The starting design is a 69-residue minibinder, rich in acidic side chains, that finds no well-defined place to sit on its target, an acyltransferase from Neisseria. All structures and outcomes described here are computed, and none is measured in an assay.

Target sequence: MRCLHHRLRKISLHNVQVQFFGKNNRVVLHNNSALKNTFIEFKGNNGTFSIGEKAGIFGTFRVGHDCNIKIGNGVTSTNPVYVTCAEKTNIHIGNDCILATNNQIRTDDSHGIYDLDTGKRLNRSKDIFIGDHVWLAYGATVLGGAHIGNGCVLGAFSLAKKQFPENCVLAGVPAKVVPPSFAQ

Starting binder sequence: MRVRVVELDDDEITIRFSYNGIDIYVTADADGDLEVEIEDNPEADGVITLDSDMEVFTDDDDDDLDDDE

The first variant changes the binder's D to E at position 45, in a loop, and V to A at position 56, in strand 5. Neither old residue has contacts that can be assigned. For binding to the target, the pair is predicted to be beneficial, and both are kept. The binder now settles into place, with A56 making a backbone hydrogen bond to target R9, while E45 has no lasting contact. A smaller side chain at 56 may let the backbones approach, although neither substitution is tested alone.

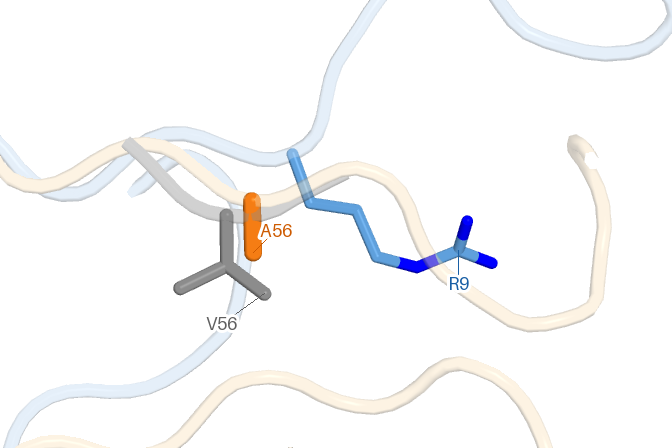
V to A at position 56 is shown near target R9, with the old side chain gray, the new one orange and target residues blue. These views use one predicted model apiece and draw its polar contacts as dashes; the text follows the consensus of the predictions, so the two can differ.

Next come D to E at position 33, in strand 4, and I to M at position 48 and T to I at position 58, in strand 5. D33 hydrogen-bonds to target N31 and lies near the like-charged target E53, I48 pairs backbones with target V18, and T58 touches and hydrogen-bonds to target R9. This variant is predicted to bind more weakly than the best design so far, and it is dropped. Its placement becomes uncertain, perhaps because isoleucine lacks threonine's hydroxyl or the longer glutamate fits poorly beside target N31.

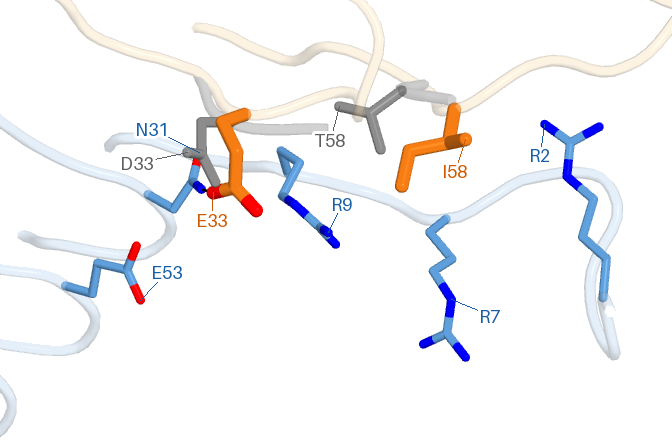
D to E at position 33 and T to I at position 58 appear with target R9, N31 and E53.

Another variant combines E to R at position 35, D to E at position 40 and L to F at position 50. In strand 4, E35 rests on target V28 and H30, and D40 touches target F20 and hydrogen-bonds to the backbone of N25. In strand 5, L50 contacts target L13 and pairs with N15 and V16. In the model, these substitutions render the binder less sticky, and they are discarded. No reliable arrangement remains. All three side chains grow, so crowding is plausible, as is an effect of the charge reversal.

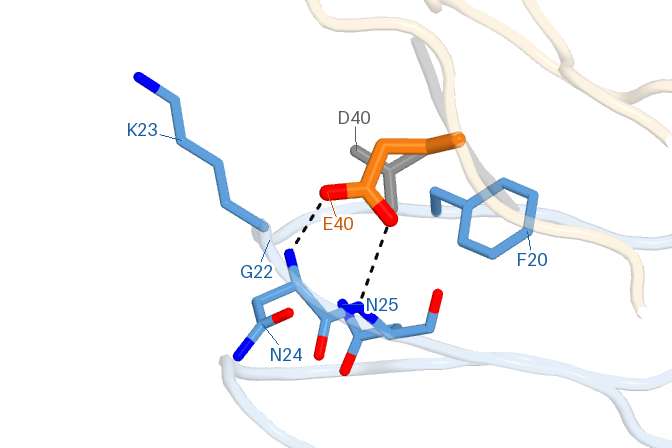
D to E at position 40 appears with target F20, K23, N24 and N25.

The next substitutions are E to F at position 37, A to L at position 56 and D to S at position 60. E37 forms a salt bridge from strand 4 to target R26 and touches V28, A56 pairs with target R9, and loop residue D60 lies against target H5. The combination is predicted to be strongly detrimental and is set aside. The binder loses its defined position. Phenylalanine cannot make the salt bridge, and leucine restores bulk at 56, so either could contribute.

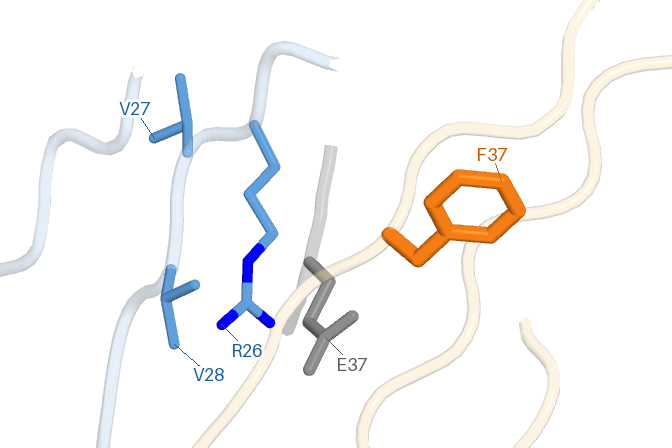
E to F at position 37 is laid onto the earlier design's pose beside target R26, V27 and V28.

I to L at position 38 is then combined with E to S at position 39 and D to A at position 61. I38 meets target V27 through both side chain and backbone, whereas E39 and loop residue D61 only graze the target. Weaker binding than the best design so far is expected, and the variant is dropped. Its docking is unresolved. Isoleucine, branched next to the backbone, favors strands more than leucine does, which may matter here in strand 4.

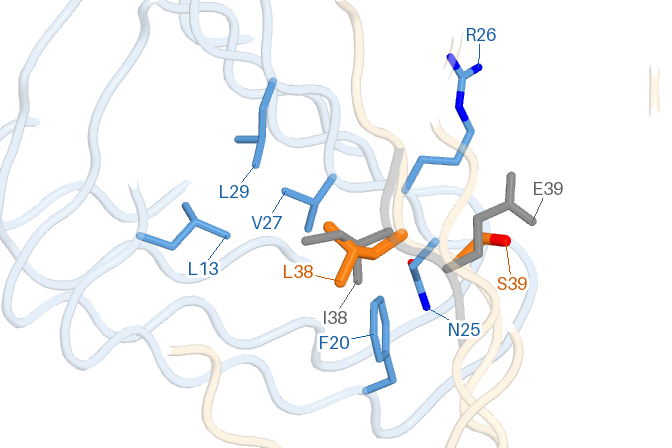
I to L at position 38 and E to S at position 39 appear with target F20, N25, R26 and V27.

Two loop substitutions follow, V to I at position 47 and D to L at position 64. V47 lies against target Q17 and Q19, and D64 forms a salt bridge with target R2. The modelled binder is about as sticky as before, and neither is kept. I47 additionally reaches target F39, while L64 has no stable partner. Either the gain and loss offset each other or neither matters much.

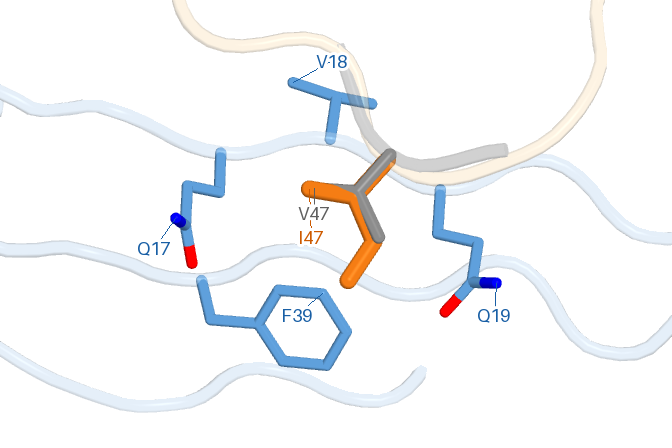
V to I at position 47 appears with target Q17, Q19 and F39.

In strand 5, I to K at position 48 accompanies D to T at position 51. I48 pairs with target V18, and D51 hydrogen-bonds to the backbone of target N15. For predicted binding, the pair is highly beneficial, and both are carried forward. The binder shifts, so that K48 pairs with and lies against target F20, while T51 only brushes target V16 and Q17. Binder D33, I38 and V47 gain packing against target N31, F20 and F21, respectively. D33 also escapes target E53, though I38 stops packing against target V27 and binder G32 loses a hydrogen bond to target R9. The new alignment may simply fit better, and reducing the binder's negative charge may help.

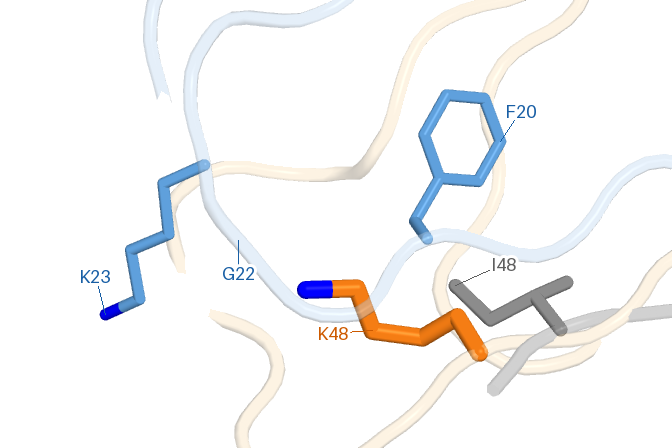
I to K at position 48 appears with target F20, G22 and K23, with the old binder laid onto the new pose.

E to S at position 39 now returns with V to T at position 47. In the shifted arrangement, E39 touches target R26, and V47 touches target Q19 and F21. The variant is expected to bind on par with the best design so far and is not adopted. S39 still meets target R26, T47 retains only target F21, and binder E37 moves its packing from target V28 to R26. Both substituted positions seem tolerant.

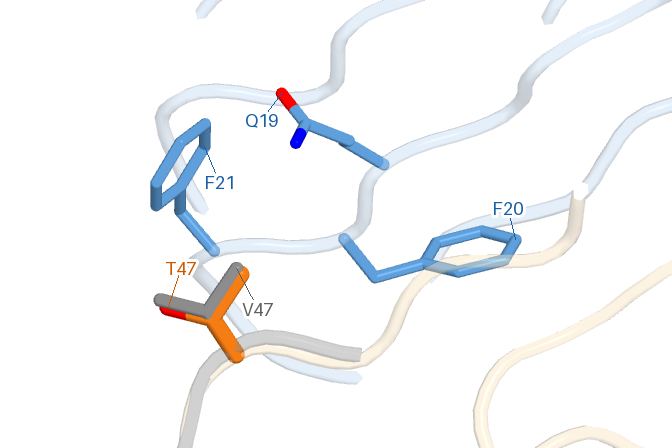
V to T at position 47 appears with target Q19, F20 and F21.

The next variant makes M to Y at position 54 and T to Y at position 58, both in strand 5. M54 packs and pairs with target L13, and T58 pairs with target R9. These substitutions render the modelled binder less sticky and are discarded. Y54 only skims target L13, and Y58 has no persistent contact. The bulky rings probably keep the backbones too far apart to hydrogen-bond.

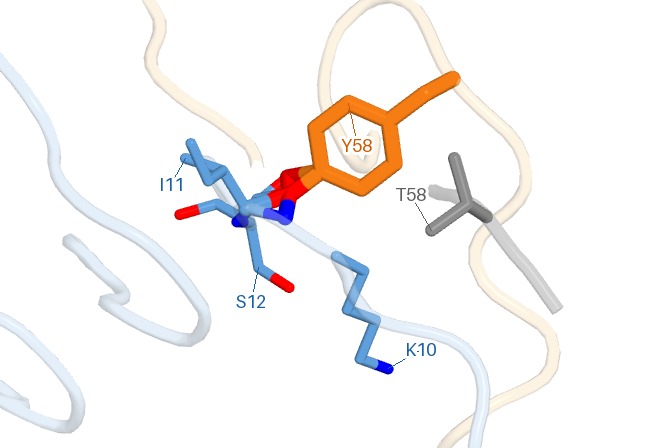
T to Y at position 58 appears with target K10, I11 and S12, with the old binder laid onto the new pose.

Y to E at position 19, in strand 2, joins S to V at position 52 and D to N at position 53, in strand 5. Y19 has no regular target partner, S52 pairs with target N15 and V16, and D53 hydrogen-bonds to target H14 and the backbone of N15. The set is predicted to be beneficial, and all three are kept. V52 preserves the pairing and adds packing against target L13, N53 retains only the bond to target N15, and E19 remains unengaged. Binder I38 regains packing with target V27, K48 bonds to the backbone of target G22, and T58 leans on target R9, while binder M54 and E55 lose packing with target L13 and S12. Valine's strand preference and nonpolar surface offer a likely reason, though its share is not isolated.

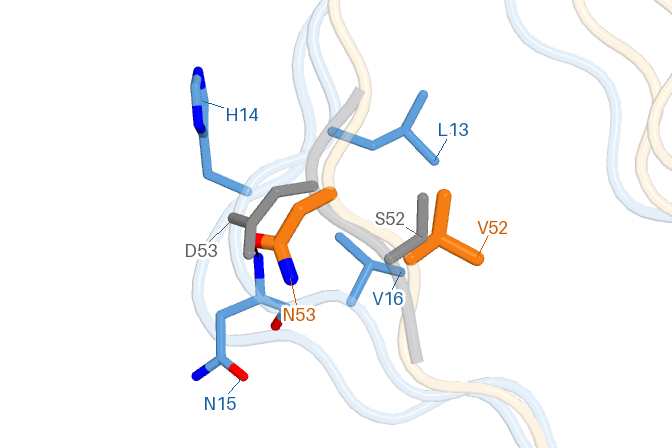
S to V at position 52 and D to N at position 53 appear with target L13, H14, N15 and V16.

Next are D to N at position 33, V to I at position 36 and F to Y at position 57. D33 touches and hydrogen-bonds to target N31, V36 in strand 4 contacts target I11 and L29 and pairs with the latter, and F57 in strand 5 rests on target K10. Binding is expected to roughly match the best design so far, which stays. The new residues preserve these contacts except the packing at 33, suggesting that similar shapes suffice. Binder P42 loses its bond to target K23, and T58 its packing against target R9.

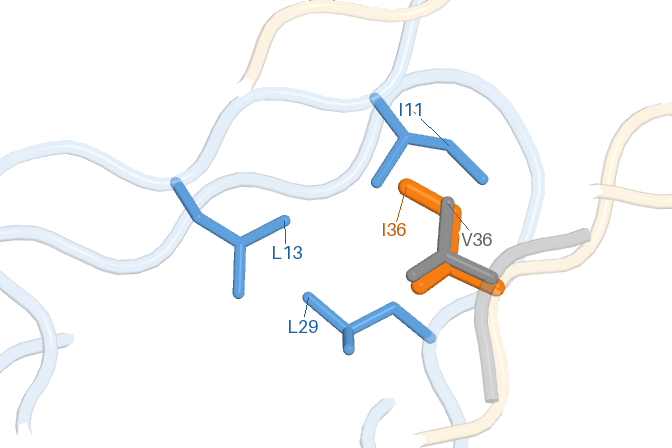
V to I at position 36 appears with target I11, L13 and L29.

E to Q at position 39 is then paired with F to Y at position 57. The old residues touch target R26 and K10, respectively. The computed stickiness hardly changes, and neither is retained. Q39 only grazes target F20, N25 and R26, Y57 stays on target K10, and binder E37 gains packing against target R26. As with serine, the charge at 39 appears dispensable.

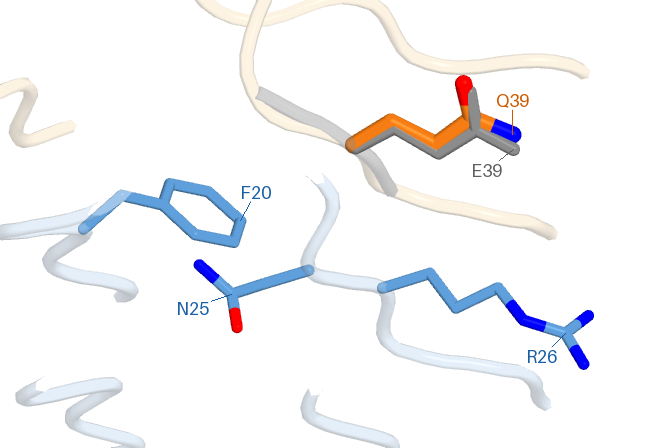
E to Q at position 39 appears with target F20, N25 and R26.

Another variant makes I to L at position 38, with A to G at position 44 and G to N at position 46 in the following loop. I38 now contacts target V18, F20 and V27, A44 makes a backbone hydrogen bond to target K23, and G46 brushes target F20. The predicted effect is strongly detrimental, and the variant is dropped. L38 still pairs with target V27 but packs against it alone, G44 scarcely reaches target K23, and N46 holds no contact. Binder P42 loses its bond to target K23, and K48 its packing with target F20 and bond to G22. New contacts from binder E37 and D40 to target R26 and N25 do not compensate. A poorer nonpolar fit, a reshaped loop or both may be responsible.

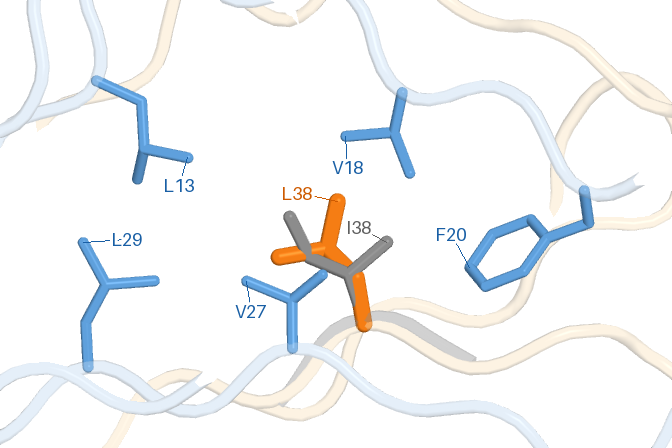
I to L at position 38 appears with target V18, F20 and V27.

V to I at position 36 and F to Y at position 57 are now tried as a pair. V36 contacts target I11 and L29, and F57 contacts target K10. The variant is predicted to bind about as well as the best design so far and is not adopted. Those contacts persist, while binder E55 gains packing with target S12 and binder E35 loses it with target H30. There seems to be room for the added methyl and hydroxyl, but little reward.

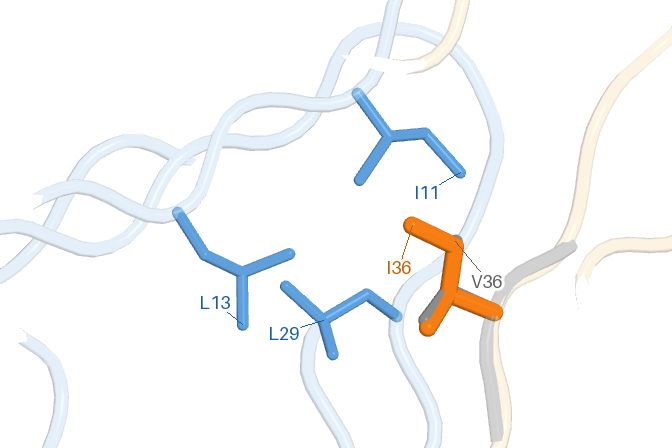
V to I at position 36 is drawn beside target I11, L13 and L29.

F to M at position 57 comes with D to V at position 59 and D to N at position 60. F57 rests on target K10, while both loop aspartates lightly touch the target around R9. The modelled binder is no more or less sticky, and the substitutions are left out. M57 contacts target L8 and K10, V59 meets target H6, and N60 pairs with target R7. Binder M54 and D61 gain contacts with target L13 and H6, E37 trades packing with target V28 for R26, and T58 loses packing with target R9. The added contacts do not explain the unchanged outcome.

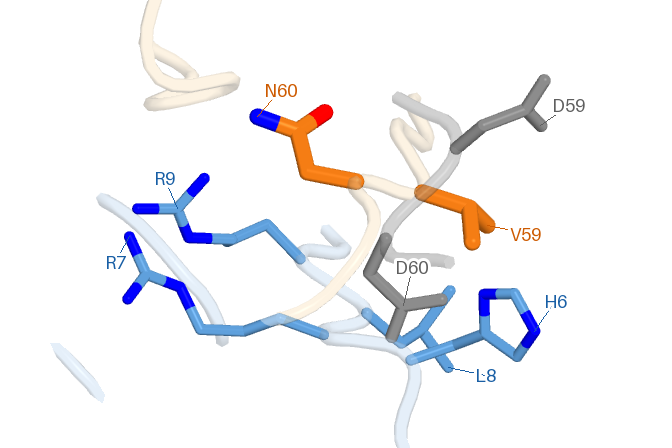
D to V at position 59 and D to N at position 60 appear with target H6, R7, L8 and R9, with the old binder laid onto the new pose.

The best design overall is the tenth variant, which differs from the start by carrying E19, E45, K48, T51, V52, N53 and A56. It has a confidently modelled interface and is predicted to bind far better than the starting design.

Final binder sequence: MRVRVVELDDDEITIRFSENGIDIYVTADADGDLEVEIEDNPEAEGVKTLTVNMEAFTDDDDDDLDDDE

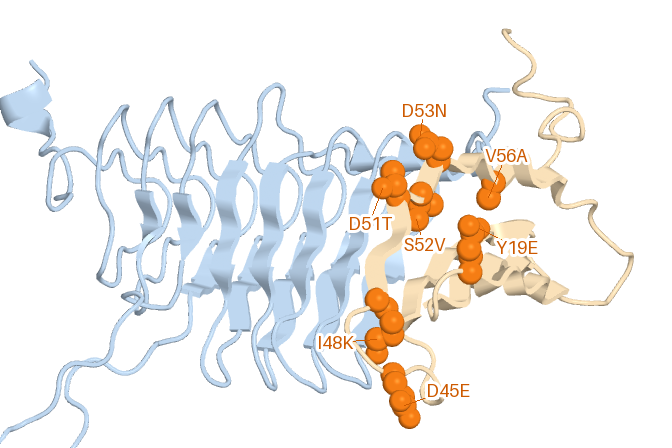
The final complex shows the target in pale blue and the binder in pale orange, with side chains that differ from the start as orange spheres.

The predictions favor a binder that pairs two strands with this target's backbone. Binder positions 34, 36 and 38 pair with target N31, L29 and V27, and the even positions from 48 to 58 run along the target from F20 to R9. Branched nonpolar side chains suit the surface there: valine or isoleucine at 36 against target I11 and L29, isoleucine at 38 against target V18, F20 and V27, and valine at 52 against target L13. The favored design also has lysine at 48 together with threonine at 51, a small residue at 56, glutamate at 37 for the salt bridge to target R26, and aspartate at 40 for the target backbone at N24 and N25.

Binder positions 39, 47 and 57 tolerate the alternatives tried, and extra contacts from the acidic tail bring no predicted gain. The predictions argue against tyrosines at 54 and 58, leucine at 38 or 56, phenylalanine at 37, and moving the loop glycine from 46 to 44, with the caution that each was tried only alongside other substitutions.